The target was a siderophore-interacting protein C-terminal domain-containing protein from Actinomycetes.

Target sequence, possibly a single domain: MLIFVRSHRRRVPLEHVLVAGHIADLDDIAVALALLPEDAYGQVLIEGPEGSISTLTAPPRVSIHRVDPVTSSLERAVAAWVAEWVPQELDLRRTVTVWLGGHASNLVDLDHLGVDHLTI

Starting minibinder sequence: SKRNLTYDLVVFEEEIDGRLRPIAVLIIRDKNGKELESAKLNLFNGRKARIQMFKVLARVYPIVTNKEDAELLREAWNEFRDIVEAVKRQ

Predicted complex (target, then binder):
């Protein structure tokens, strides 16, 4: 017995993405970035030491940023991103995709921020 | 361009504890038809199912050597994401 779901997809609107992680999540983050569409727009935020993120490759409209744990925190950077973009994108009914690295999930509580996300 | 990988993603209902539950089966194979990875994904728990799908793709990702196979994994992910959303609306 099969459940028939929509099999014909139309062009998806621009996907706005956040990938938040810790240096220990890099391998999973690399996979997550490879699954993004080429026209995805957004940011990767990774908490870790200087020089730690140089091997990641992302779609051209996705920027990769290191969060310095001495001067900031992943939680603050993610909260700022959520405050800046999520209410606006929900009002416009645009797709927002948030991925949280498994190790980073100890640093950031996205459920408390009310953001739908996938912890990888 | 030639792909070295294929995938099958089949959705059906299965009786679990007296209730019909939506299930997906994912199988990823090499060019010779050899199964590389498979998973049974419980669509009635969409969050867990997406995590399990990601982990399957992450286990395959290291053997991806070209753009066409990377695109195949992306297609599988997007198809699965659409299925989870469609089940959630039902």

Nothing was measured in a lab: every structure and every effect described here was computed.

The first variant, R74I/R89Y, ranked far lower than the starting design. In the binder's second helix, R74 had hydrogen-bonded to the backbone of target A34 and L36 and packed against L35. An isoleucine side chain cannot donate such bonds, and I74 only grazed target A34 and L35, while Y89 added just a faint contact with target R6. The binder also shifted, and its E13 lost contact with target M1.

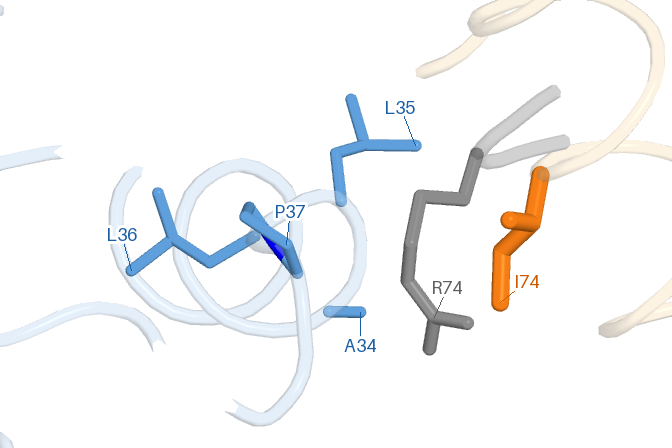
R74I near target A34, L35, L36 and P37, with the old side chain gray, the new one orange and target residues blue. Each close-up shows one of several predicted models, with close polar atoms joined by dashes; the text follows the consensus of the predictions, so the two can differ.

With F12W/F54S, the modelled interaction became much weaker. Binder F12 had rested on target L2, while F54, in the first helix, lay against target D28, V31, A32, L35 and I120. The variant could not be placed reliably. A small, polar serine would probably leave that largely hydrophobic patch unfilled, although F12W may have contributed too.

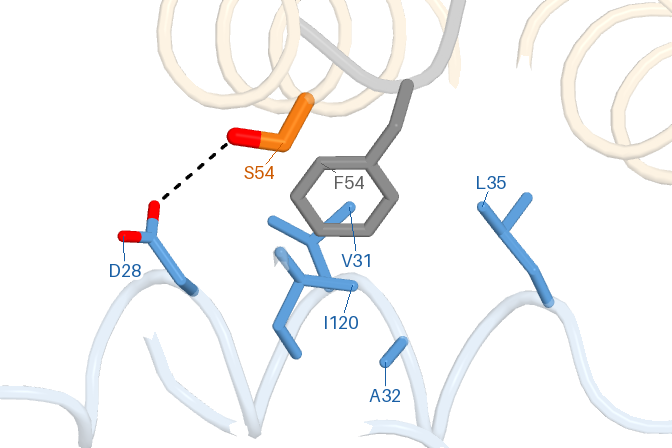
F54S among target D28, V31, A32, L35 and I120.

E13M/Y61R was expected to reduce affinity. On the binder's first strand, E13 had packed against target M1 and I3, and methionine kept neither contact. In the first helix, Y61 had covered target V31 and A34, whereas arginine retained only V31. A broad ring may suit this nonpolar helix surface better than a flexible, charged chain.

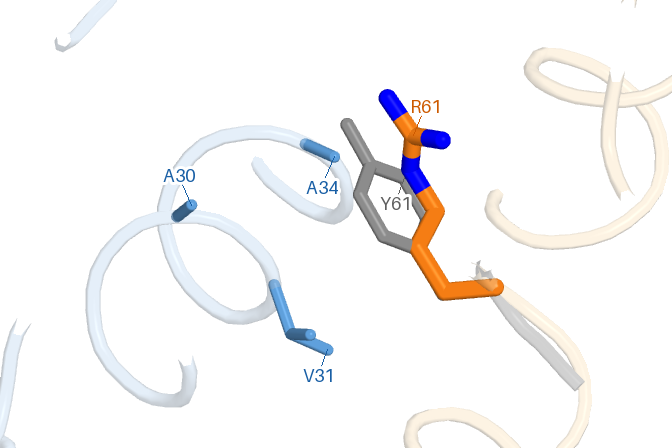
Y61R beside target A30, V31 and A34.

The calculation favored R47K/I51V, both in the first helix. R47 had only brushed target L118, but K47 packed against it, formed a salt bridge with target D116 and hydrogen-bonded to the backbone of H117. The smaller V51 touched target L118 more lightly than isoleucine had. The new polar contacts were the likelier source of the gain, though neither change was tried alone. This variant replaced the starting design as the parent sequence.

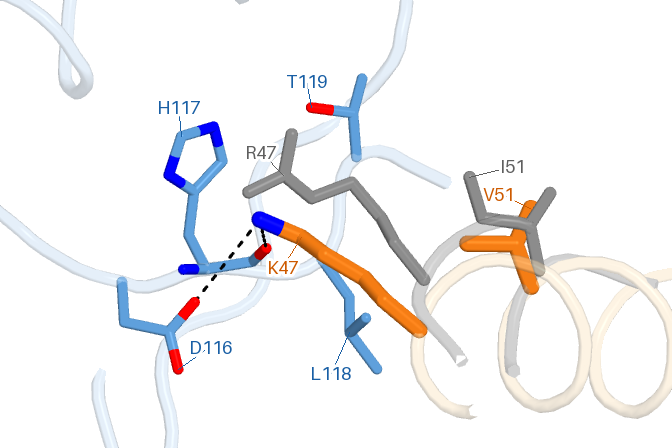
R47K and I51V alongside target D116, H117, L118 and T119.

L43I/L57Y ranked far below the new parent sequence. Binder L43 sat in a loop without lasting target contact, while L57, in the first helix, leaned on target L35. No dependable arrangement of the complex emerged. The larger tyrosine may have crowded target L35, but an effect of the loop change could not be excluded.

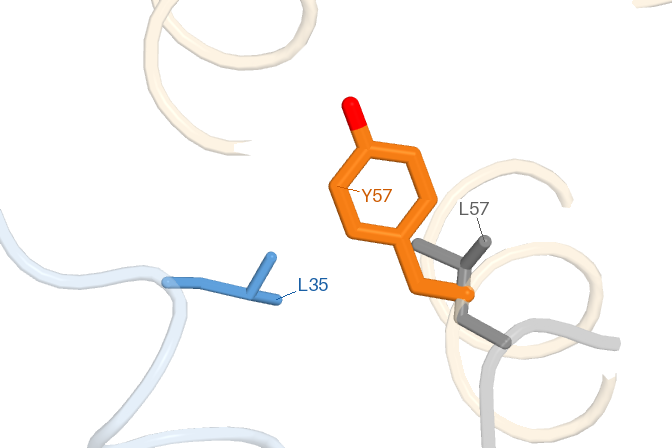
L57Y next to target L35.

The modelled interaction weakened with K47Y/L73V. Y47 still packed against target L118 and found a backbone hydrogen bond at T119, but the links to target D116 and H117 were gone, consistent with a useful role for lysine's charge. Binder position 73 skimmed target L35 both before and after, while binder L57 lost its packing on that residue.

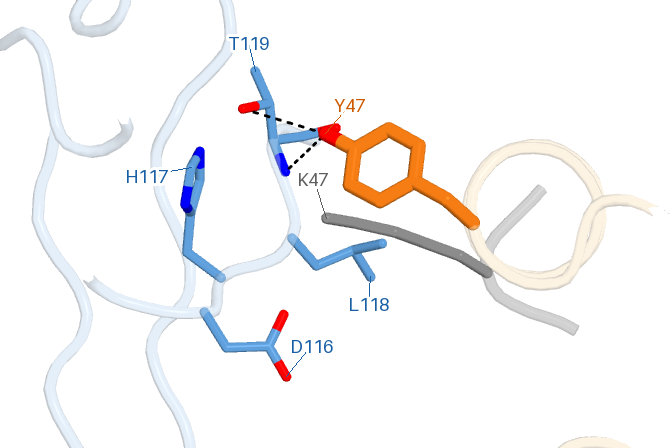
K47Y with target D116, H117, L118 and T119.

L73W/R74Y was strongly disfavored by the calculation. In the parent sequence, L73 lay at the edge of target L35, and R74 bonded to the target backbone on either side of it. The variant's placement was too uncertain to read new contacts. Two adjacent aromatic rings may have been hard to accommodate, and tyrosine lacks arginine's array of hydrogen-bond donors.

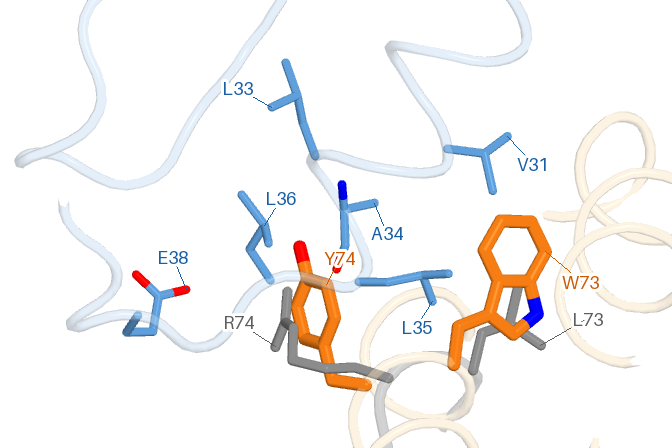
L73W and R74Y laid onto the parent sequence's pose, near target V31, L33, A34, L35, L36 and E38.

A large drop in affinity was predicted for R74N/Q90F. Q90, at the binder's end, had made only glancing contact with target L2, and the variant had no well-defined position on the target. Asparagine can donate hydrogen bonds, but it was probably too short to reach the backbone of target A34 and L36 as R74 had.

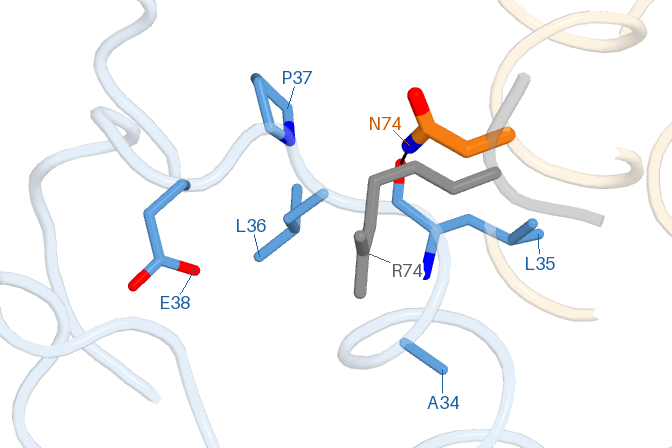
R74N near target A34, L35, L36, P37 and E38.

L57E/Q90K ranked much lower than the parent sequence. It put a negative charge where L57 had met target L35 and a positive one at the lightly engaged chain end. No reliable complex was obtained. Burying a carboxylate against leucine is costly, so the change at 57 was the more plausible cause.

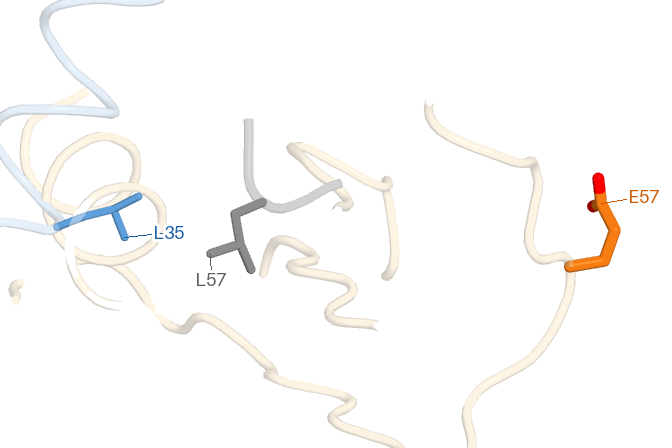
L57E laid onto the parent sequence's pose, beside target L35.

W77I/Q90L was expected to reduce affinity sharply. From the second helix, W77 had spanned target L35, W99 and L118, a spread that isoleucine is probably too small to cover. The new contacts could not be established. Each change at binder Q90 had come with a change at a well-engaged position, so its own effect stayed unknown.

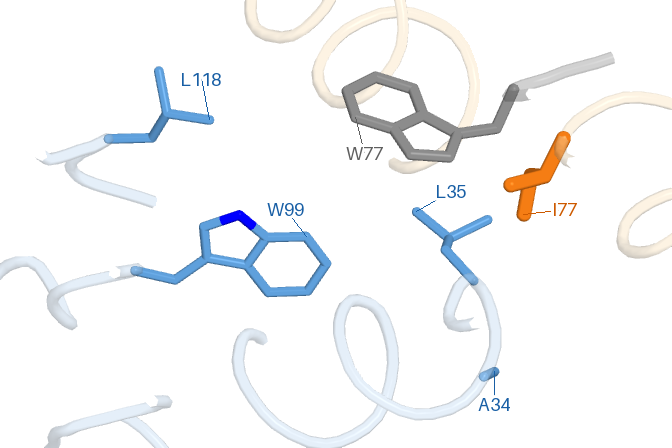
W77I among target A34, L35, W99 and L118.

For A58L/R89M, the modelled interaction was far weaker. Binder A58 had packed its methyl group against target V31, whereas R89 had no persistent partner on the target. The variant did not dock convincingly. One reading is that the first helix approached the target too closely here to leave room for leucine.

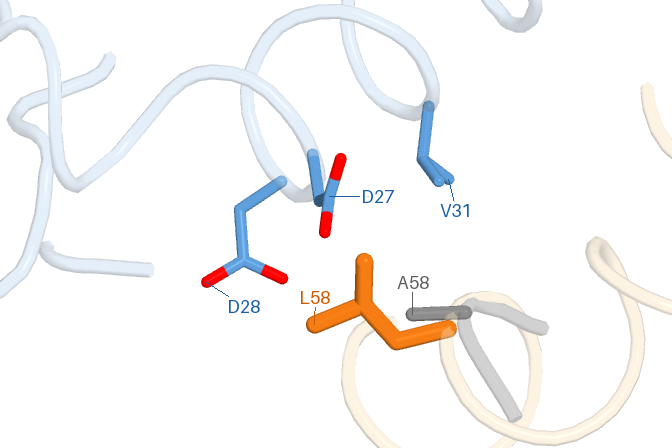
A58L laid onto the parent sequence's pose, near target D27, D28 and V31.

N78E/R89G ranked about level with the parent sequence. Neither of these second-helix positions had held a steady target contact. E78 now grazed target P37, binder E79 gained packing and a salt bridge with target R6, and binder E13 reached target L2. The extra contacts brought no clear computed benefit, and the changes were not kept.

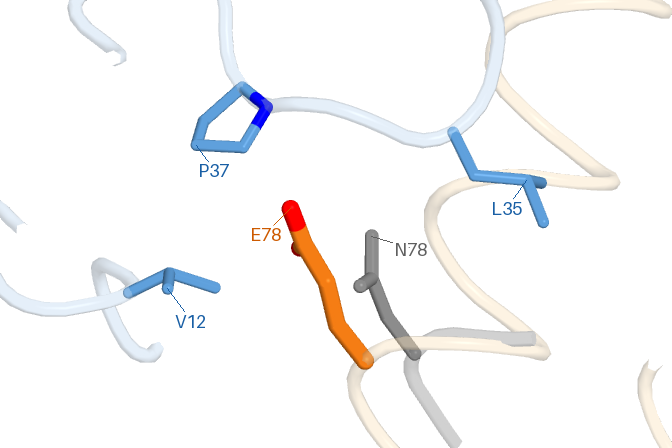
N78E with target V12, L35 and P37.

L73M/A86E left predicted affinity essentially unchanged. Methionine touched target L35 as lightly as leucine had, and neither residue at binder position 86 engaged the target consistently. Binder R74 lost its hydrogen bond to target L36, which suggested that this particular bond was dispensable. The parent sequence was retained.

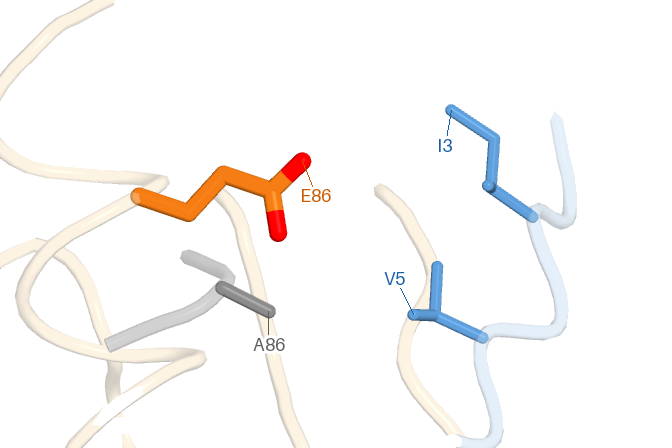
A86E near target I3 and V5.

The calculation heavily disfavored F54M/Y61W. In the parent sequence, F54 contacted target D28, V31, A32, L35, W99 and I120, and Y61 lay over target V31 and A34. The variant yielded no trustworthy geometry. Methionine is hydrophobic but lacks phenylalanine's flat, rigid face, and tryptophan may have been too bulky at 61. Either or both could have been responsible.

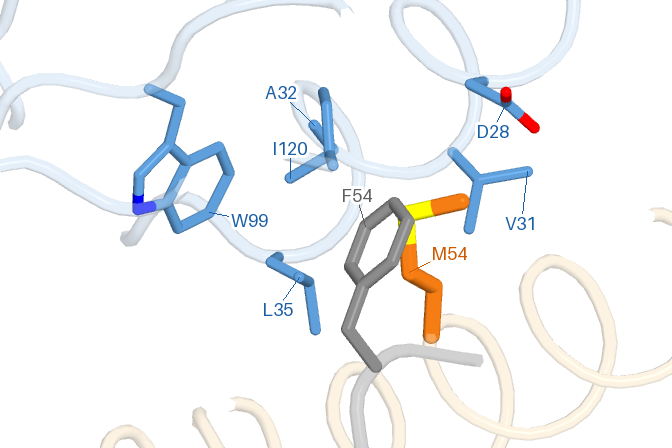
F54M among target D28, V31, A32, L35, W99 and I120.

N4D/R81N was expected to enhance affinity. Binder position 4, in a loop, had no stable target contact before or after. In the second helix, R81 had formed a salt bridge with target E15, which N81 gave up without gaining another partner. The contacts therefore did not explain the improvement, and neither change could be credited alone. Both were carried into the parent sequence.

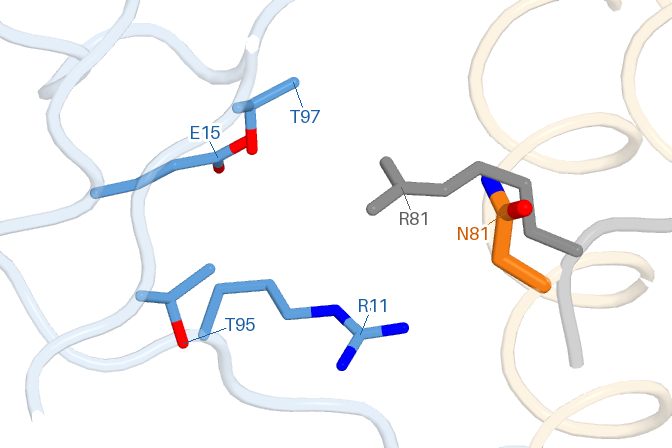
R81N with target R11, E15, T95 and T97.

K48N/N78Q made no appreciable difference to the ranking. Binder positions 48 and 78, in the first and second helices, lacked lasting target contacts with either the old or the new side chains. That fit a neutral result for exchanges between polar residues, and the changes were dropped.

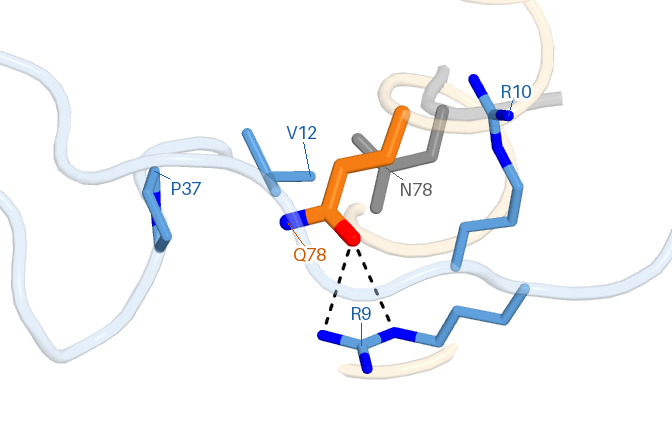
N78Q near target R9, R10, V12 and P37.

The best design overall carried N4D/R47K/I51V/R81N. It ranked far higher than the starting design, and its interface was predicted with confidence.

Final sequence: SKRDLTYDLVVFEEEIDGRLRPIAVLIIRDKNGKELESAKLNLFNGKKARVQMFKVLARVYPIVTNKEDAELLREAWNEFNDIVEAVKRQ

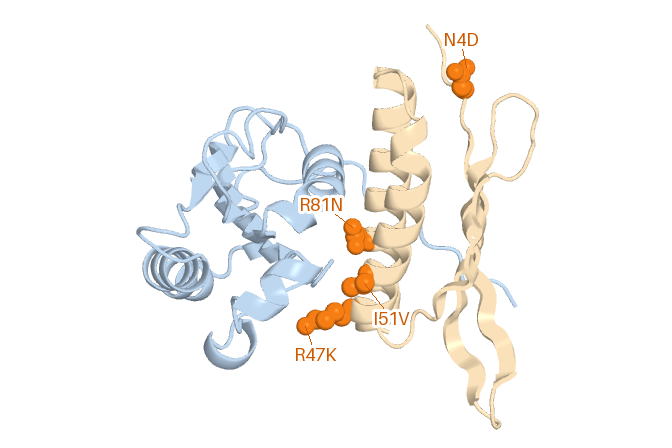
The whole final complex, with the target pale blue, the binder pale orange and the side chains changed by N4D/R47K/I51V/R81N as orange spheres.

The predictions favored a binder that fitted hydrophobic side chains closely around target V31, A34, L35 and W99. In the final design, that meant aromatic rings at F54, Y61 and W77, a medium aliphatic chain at L57 and a small one at A58. Polar contacts flanked this patch: binder R74 offered a long hydrogen-bond donor to the backbone of target A34, and binder K47 paired with target D116 and the backbone of H117, as neither arginine nor tyrosine had. Binder K47 and R50 also packed against target L118. Near the start of the target chain, binder V11, E13 and I83 met target I3, M1 and V5, respectively, and binder D82 packed on target H8 and formed a salt bridge with R11.

Because changes came in pairs, the lessons for single positions remained inferences. The calculation disfavored variants that removed the ring at binder 54, 61 or 77, put a charge or a larger ring at 57, enlarged 58, or replaced R74 or K47. It tolerated the changes tried at 48, 78 and 86, which lacked steady target contacts at the time. An added salt bridge did not guarantee a higher rank, and a lost one did not prevent it. The better-ranked variants left the hydrophobic patch and R74 intact and adjusted the residues outside them.